# Designing a minibinder for a dinitrogenase cofactor biosynthesis domain protein

The target was a bacterial protein containing a dinitrogenase iron-molybdenum cofactor biosynthesis domain. Its site comprised a largely hydrophobic strand, the loops around it and parts of nearby helices. The binder was an 84-residue miniprotein with three helices and a C-terminal loop.

Target sequence: MRKEKIAVPTNNPGGLAAERSDHFGHCDTYTVVDIVDGVIARTETANNNGHEEGGCLVPVRKLGELGVEAILVGGIGTRPLQGFAEQGIEVFFAPKALFPDAGSAVDGLLPSKFTVSV

Starting binder: DDDDDDDEEDEELRLQFQVMVKSLLRFARYFKDPKEYRAFLRSLLKKVKKAKNKKKAIRKLYKELRKKHRKNIGDDPMFNMFDQ

Predicted complex (target, then binder):
């Protein structure tokens, strides 16, 4: 059984239908998706409200504590990108024009994430 | 002008470019011509690895990527972080 946990920065209220945020750290919430054998098994939201201090590295550490192993972003600066690398969290830039909501971005990633290199 | 902080920033920019291009490779099947787009993306990875003047060369490669991406599926906010 293969289990994975993927984060998507989203606008309120979060969830698979939520619009993705343009920025990883200035989002309303993180939609956290559990993947089992390549299929979305459950979805939770993690609130990003009230985190007005500590800069962009606070959400990096929070997602690491949640056990997130990948994040789908619309935009991210170099410093938080380094932070994710240090946490062992893979970062994917998902085109918003193709994948405007969290669910579509995750569905778009999953086949290529589990496909053997061609 | 030329200092150690610039060298570290260049390496961070190189990493960011590589992550972005590798991500786009994973989504390439959704593009108009996936074979052509993959070949283009792989060529950019080779160029960024060989860049001598890393900051200017990386910015040029981002401009090439943005232009090709826009023609394929339209512009995207992922490129806004490189606007000066």
């Amino acid at each position: 059984m293969r289990k994975e946990k993927i984060a998507v920065p989203t606008n309120n209220p979060g969830g698979l239908a939520a619009e993705r945020s343009d920025h990883f750290g200035h989002c309303d919430t993180y939609t956290v998706v559990d993947i089992v054998d390549g299929v979305i098994a459950r979805t939770e939201t993690a609130n990003n409200n009230g985190h007005e201090e500590g800069g962009c590295l606070v959400p990096v550490r929070k997602l690491g504590e949640l056990g997130v192993e990948a994040i789908l972003v619309g935009g991210i600066g170099t410093r938080p990108l380094q932070g994710f690398a240090e946490q062992g969290i893979e970062v994917f830039f998902a085109p918003k024009a193709l994948f405007p909501d969290a669910g579509s971005a995750v569905d778009g990633l999953l086949p290529s994430k589990f496909t053997v290199s061609v | 002008d030329d200092d150690d902080d610039d060298d570290e920033e260049d390496e961070e920019l190189r990493l960011q470019f590589q992550v972005m291009v590798k991500s786009l490779l994973r989504f390439a099947r959704y593009f108009k011509d996936p074979k052509e787009y993959r070949a283009f993306l792989r060529s950019l990875l080779k160029k960024v690895k060989k860049a001598k003047n890393k900051k200017k060369a990386i910015r040029k490669l981002y401009k090439e990527l943005r232009k090709k991406h826009r023609k394929n599926i339209g512009d995207d906010p992922m490129f806004n972080m490189f606007d000066q």

All structures and binding outcomes described here were computed, not measured. Each round made mutations in the parent sequence, the best binder so far, and was compared with it.

## Helix 1 and the target's strand

Round 1, Phe27Tyr/Asp76Asn, gave a large predicted loss. In the parent, binder Phe27 lay among target Ala94, Pro95, Phe99, Gly108 and Leu109, while Asp76, in the C-terminal loop, hydrogen-bonded to the backbone of target Lys96. The variant could not be placed reliably, leaving open whether the added hydroxyl or the missing charge mattered more.

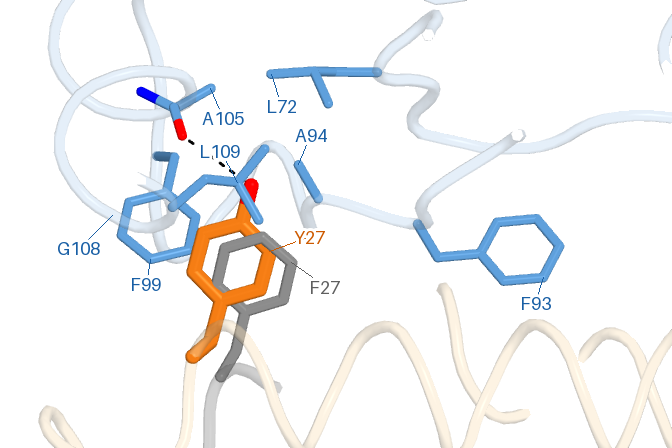
Phe27Tyr beside target Phe93, Phe99 and Leu109, with the old side chain gray, the new one orange and target residues blue. In every panel, a dashed line is a polar contact in that particular model; the text follows the consensus of the predictions, so the two can differ.

In round 2, Glu12Gln/Met20Val left predicted binding about the same, and the parent was retained. Gln12 still touched target Thr78 and replaced packing against target Gln82 with a hydrogen bond. Val20 reached target Phe93 as methionine had, suggesting that a shorter hydrophobic side chain sufficed.

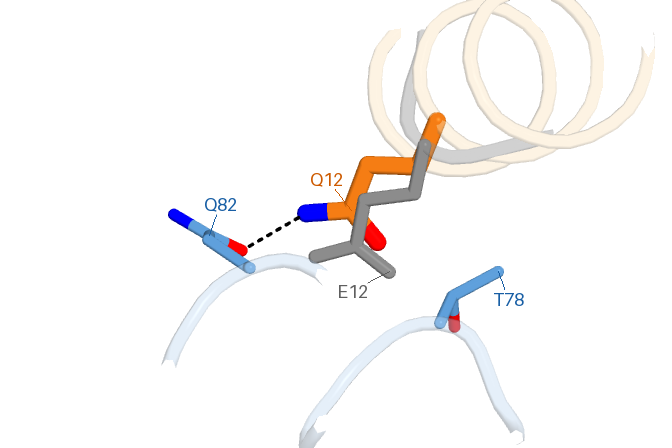
Glu12Gln with target Thr78 and Gln82.

Val19Met/Ser23Leu, in round 3, was predicted to weaken binding greatly. Binder Val19 had rested on target Leu81, Val91 and Phe93. Ser23 had fitted against target Phe92 and Phe93, hydrogen-bonding to the latter's backbone. No dependable pose emerged, but both replacements were larger and leucine lacks a hydroxyl, so crowding and a lost bond were plausible causes.

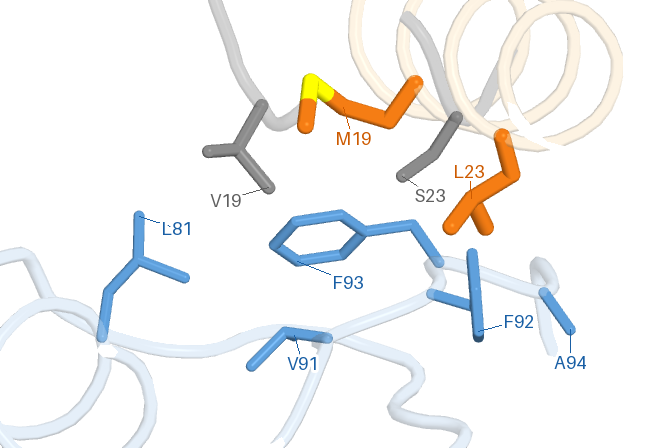
Val19Met and Ser23Leu near target Leu81, Val91, Phe92 and Phe93.

Round 4 tested Ser23Asp/Ile73Met, with a large predicted loss. Ile73, on binder helix 3, had contacted target Pro95 and Leu98, and the variant's placement was uncertain. Although aspartate is polar, a charge pressed against a hydrophobic strand would be costly to strip of water. Met73 could also have contributed.

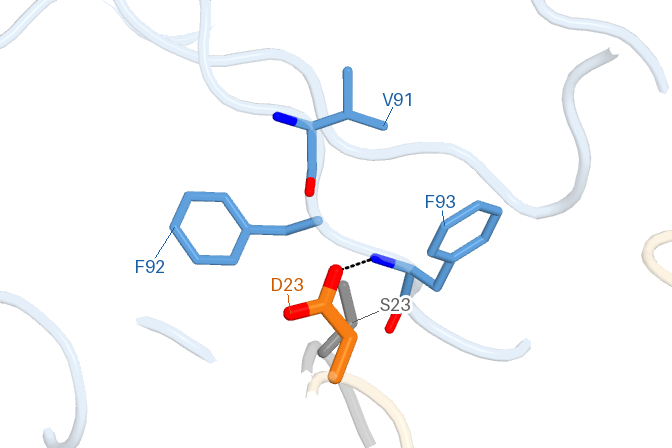
Ser23Asp beside target Val91, Phe92 and Phe93.

Phe27Tyr/Ile73Leu made no appreciable difference to predicted binding in round 5 and was not kept. Tyr27 preserved the ring's contacts and added a hydrogen bond to the backbone of target Ala105. Leu73 kept target Leu98 but let go of Pro95, and binder Phe31 lost target Leu98. Tyrosine's tolerance here pointed to Asp76Asn as the likelier problem in round 1.

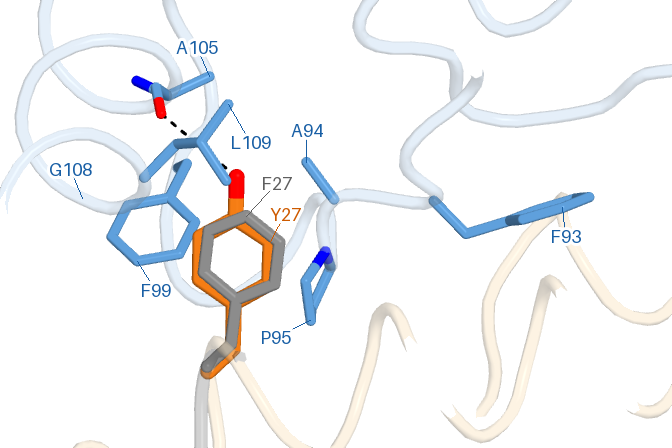
Phe27Tyr among target Ala94, Pro95, Phe99, Ala105 and Leu109.

## The helix 1 face and the C-terminal loop

Round 6, Gln16Tyr/Phe82Tyr, was predicted to strengthen binding and became the parent sequence. On helix 1, Gln16 had hydrogen-bonded to the backbone of target Ile76 and touched target Thr78 and Leu81. Tyr16 preserved these interactions and also packed against target Ile76, Gly77 and Phe93. Binder Leu15 gained target Leu81, although Glu12 lost target Thr78 and Met78 lost its backbone bond to target Gly74.

Binder position 82 had no persistent target contact before or after. A ring covering more hydrophobic surface while preserving a hydrogen bond was therefore the likelier explanation, though Tyr16 was not tested alone.

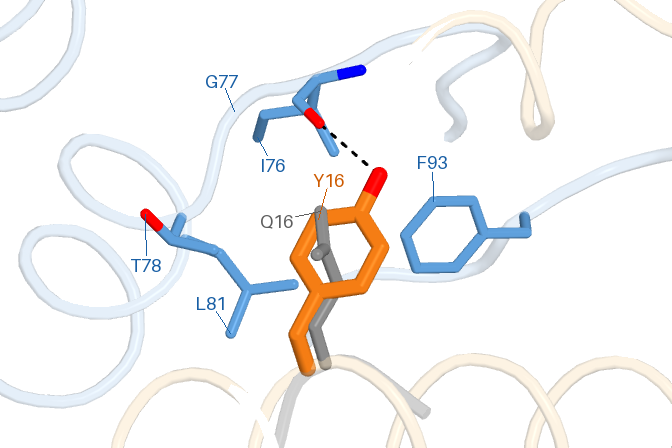
Gln16Tyr with target Ile76, Gly77, Thr78, Leu81 and Phe93.

A large predicted loss followed Ser23Trp/Asp76Lys in round 7, and no reliable complex was obtained. Tryptophan probably could not fit where serine had met the target's strand. Lysine reversed the charge at binder position 76 and could not accept a hydrogen bond from the backbone of target Lys96. Either might have been enough.

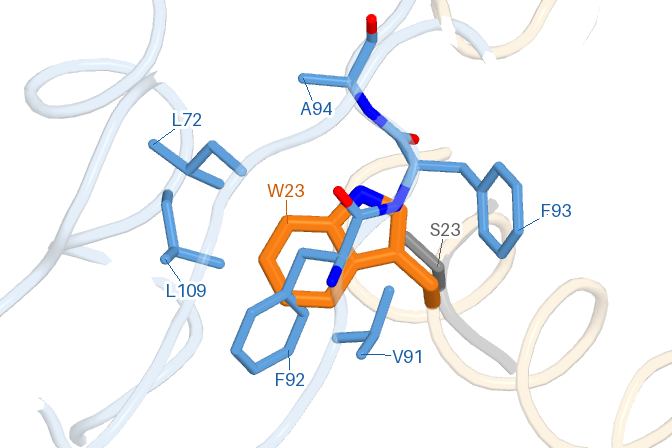
Ser23Trp laid onto the parent's pose, near target Val91, Phe92, Phe93 and Leu109.

Round 8, Ser23Ile/Leu25Ser, was predicted to weaken binding severely, with the binder's position unresolved. Branched isoleucine offered bulk without serine's hydrogen bond to target Phe93. Binder Leu25 had no regular target contact, but serine there might have destabilized helix 1 or its packing within the binder.

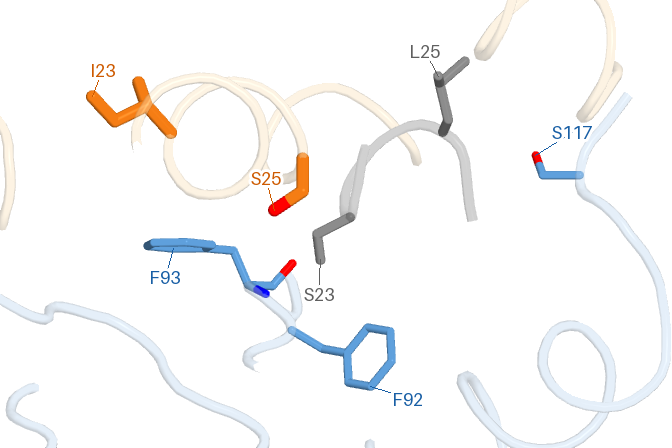
Ser23Ile and Leu25Ser laid onto the parent's pose, with target Phe92, Phe93 and Ser117.

With Phe27Tyr/Met81Phe in round 9, predicted binding was essentially unchanged, so the parent stood. Tyr27 kept most of its neighbors but lost target Phe93. In the binder's C-terminal loop, Met81 had only grazed target Thr78, whereas Phe81 lay against target His23, Gly75 and Ile76. The extra contact brought no net benefit.

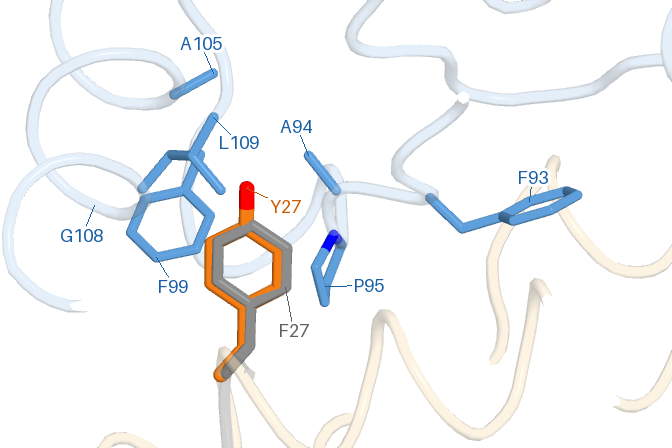
Phe27Tyr with target Phe93, Pro95, Phe99, Gly108 and Leu109.

Round 10, Glu12Ser/Phe31Ile, was also predicted to be about neutral and was set aside. Ser12 hydrogen-bonded to target Gln82, which glutamate had simply touched. Phe31, just beyond helix 1, had covered target Pro95 and Leu98, while isoleucine only brushed Leu98. These peripheral positions appeared forgiving, unless their effects cancelled.

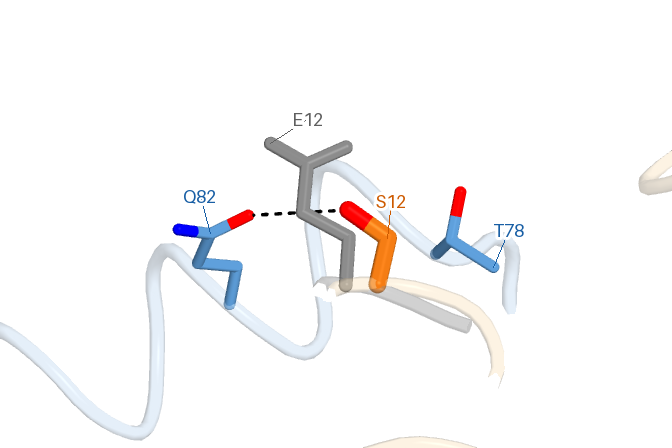
Glu12Ser beside target Thr78 and Gln82.

For Val19Met/Pro77Gln, round 11 returned a large predicted loss and no trustworthy pose. Methionine again lengthened a side chain facing target Leu81, Val91 and Phe93. Binder Pro77 had touched target Asp22 and Lys96, and replacing its rigid ring may have loosened the loop. The two effects could not be separated.

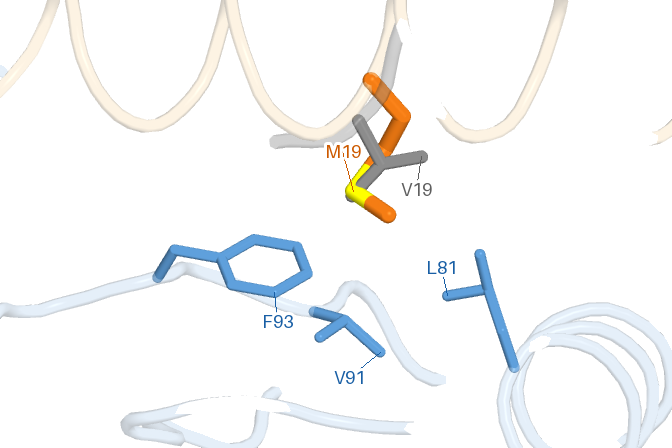
Val19Met facing target Leu81, Val91 and Phe93.

Leu25Asn/Asp76Ile was predicted to weaken binding sharply in round 12. Ile76 packed against target Pro95 but gave up the hydrogen bond to target Lys96. Binder Arg26 and Tyr30 also lost their bonds to the backbones of target Ser112 and Gly108, respectively. Hydrophobic contact seemed a poor substitute for the carboxylate, although Asn25, which made no lasting target contact, might have disturbed the binder's fold.

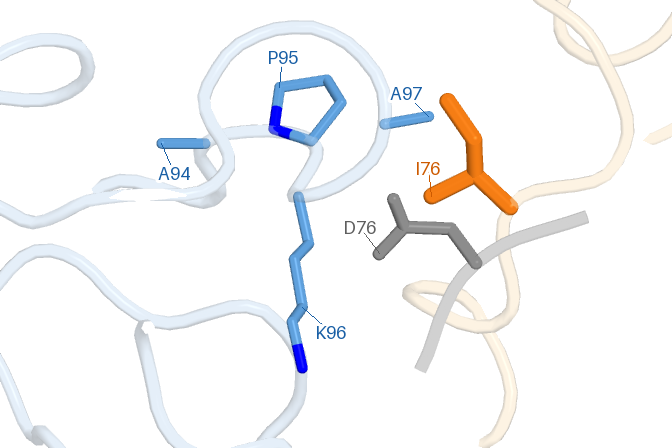
Asp76Ile near target Ala94, Pro95, Lys96 and Ala97.

## Helices 2 and 3 and the rim of the interface

Round 13, Leu61Met/Ile73Val, produced a predicted gain, and both helix 3 mutations were carried forward. Position 61 stayed clear of the target, and Val73 retained target Leu98 while releasing Pro95. Binder Met78 recovered its backbone bond to target Gly74, while Arg26 lost its bond to target Ser112. The smaller valine or altered internal packing may have helped the loop settle, but the contacts did not establish this.

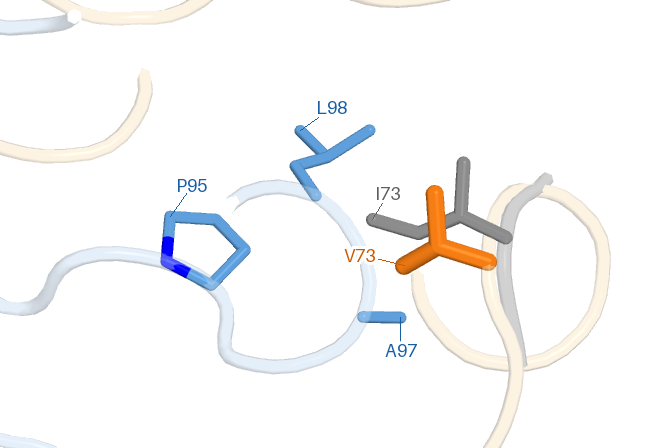
Ile73Val with target Pro95, Ala97 and Leu98.

In round 14, Ile58Thr/Met81Phe was predicted to strengthen binding and supplied the new parent sequence. Neither Thr58, on helix 3, nor Phe81 held a consistent target contact, though Met81 had skimmed target Ile76, Gly77 and Thr78. Elsewhere, binder Leu24 gained target Pro95, Phe27 gained target Phe93 and Tyr82 gained target His23. Binder Leu15 lost target Leu81, and Gln84 lost contacts with target His23. The benefit was probably indirect, and because Phe81 had also appeared in the neutral round 9, it could not simply take the credit.

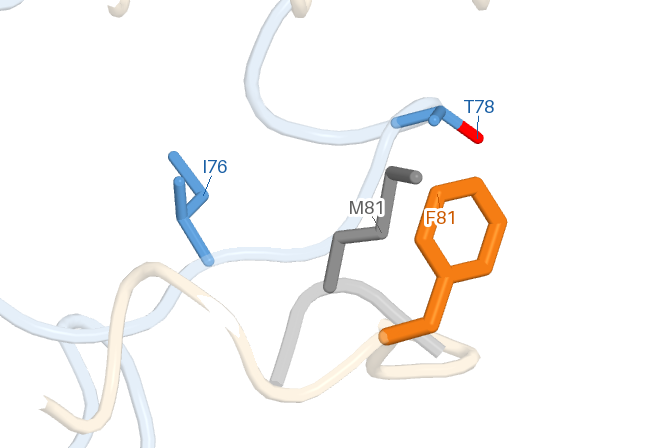
Met81Phe near target Ile76 and Thr78.

Arg29Lys/Lys68Val brought a predicted loss in round 15. On helix 1, Arg29 had lightly touched target Asp107, Gly108, Leu110 and Val116, which lysine did not reliably reach. Position 68, on helix 3, had no stable target contact with either residue. Binder Phe81 picked up target His23, but Tyr82 lost both it and target Gly75, and Leu24 lost target Pro95. Valine's poor helix-forming tendency may have contributed to this shift.

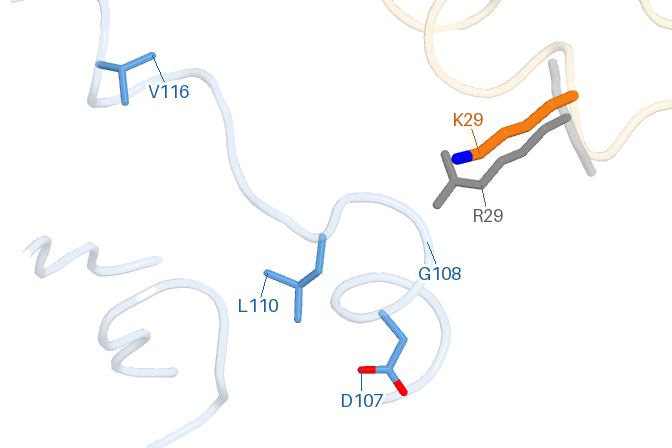
Arg29Lys beside target Asp107, Gly108, Leu110 and Val116.

Round 16, Phe40Ala/Lys68Val, was predicted to weaken binding greatly. Neither position engaged the target steadily, yet binder Asp76 lost its bond to target Lys96, and Tyr82 again lost target His23 and Gly75. Removing a large ring from helix 2 may have left a cavity in the binder, adding to any cost of Val68.

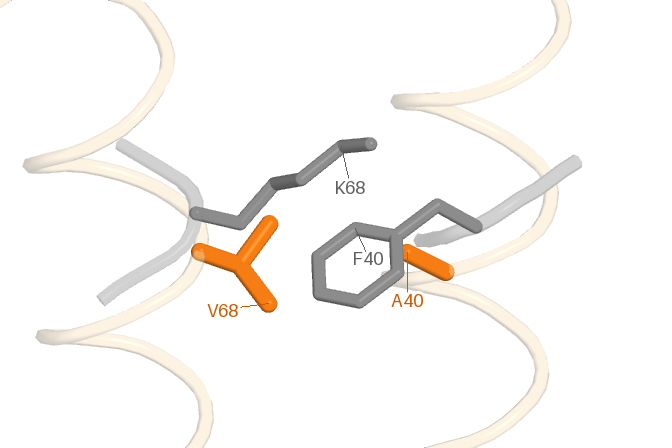
Phe40Ala and Lys68Val, with no target residue close enough to be drawn.

## The interface as a whole

The best design came from round 14 and carried Gln16Tyr/Ile58Thr/Leu61Met/Ile73Val/Met81Phe/Phe82Tyr. It showed a large predicted gain over the starting binder, with a confidently modelled interface.

Final binder: DDDDDDDEEDEELRLYFQVMVKSLLRFARYFKDPKEYRAFLRSLLKKVKKAKNKKKATRKMYKELRKKHRKNVGDDPMFNFYDQ

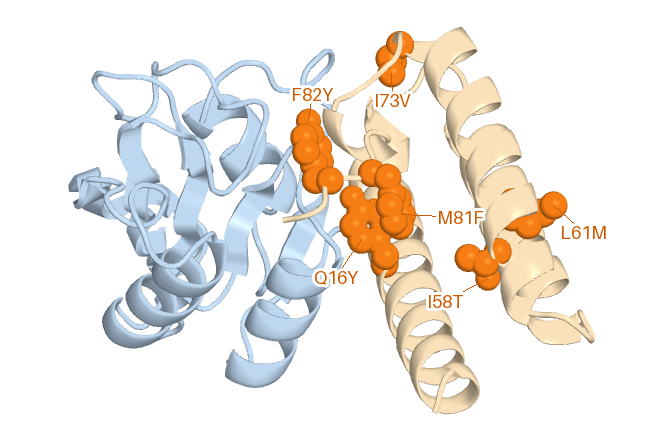
The final complex, with the target pale blue, the binder pale orange and side chains that differ from the start as orange spheres.

The predictions favored a binder whose helix 1 fitted closely around target Phe93. That meant tyrosine at 16 for packing and a backbone hydrogen bond, compact valine at 19, a hydrophobic residue at 20, and small, hydrogen-bonding serine at 23. Position 27 suited an aromatic ring, with tyrosine offering no advantage over phenylalanine. Binder Arg26 and Tyr30 extended this face toward target Phe92 and Phe99, while positions 12 and 31 appeared more flexible.

On the other side, the predictions favored a short hydrophobic residue at binder position 73 against target Leu98, and aspartate at 76 to meet the backbone of target Lys96. Binder Pro77, Met78, Tyr82 and Gln84 completed the contact with the target's loops.

Because mutations came in pairs, the cautions remained inferences. The predictions argued against bulk or charge at binder position 23, methionine at 19, and replacing Asp76 or Pro77. They also disfavored polar residues at 25, alanine at 40 and valine at 68, positions away from the target that may have supported the binding surface.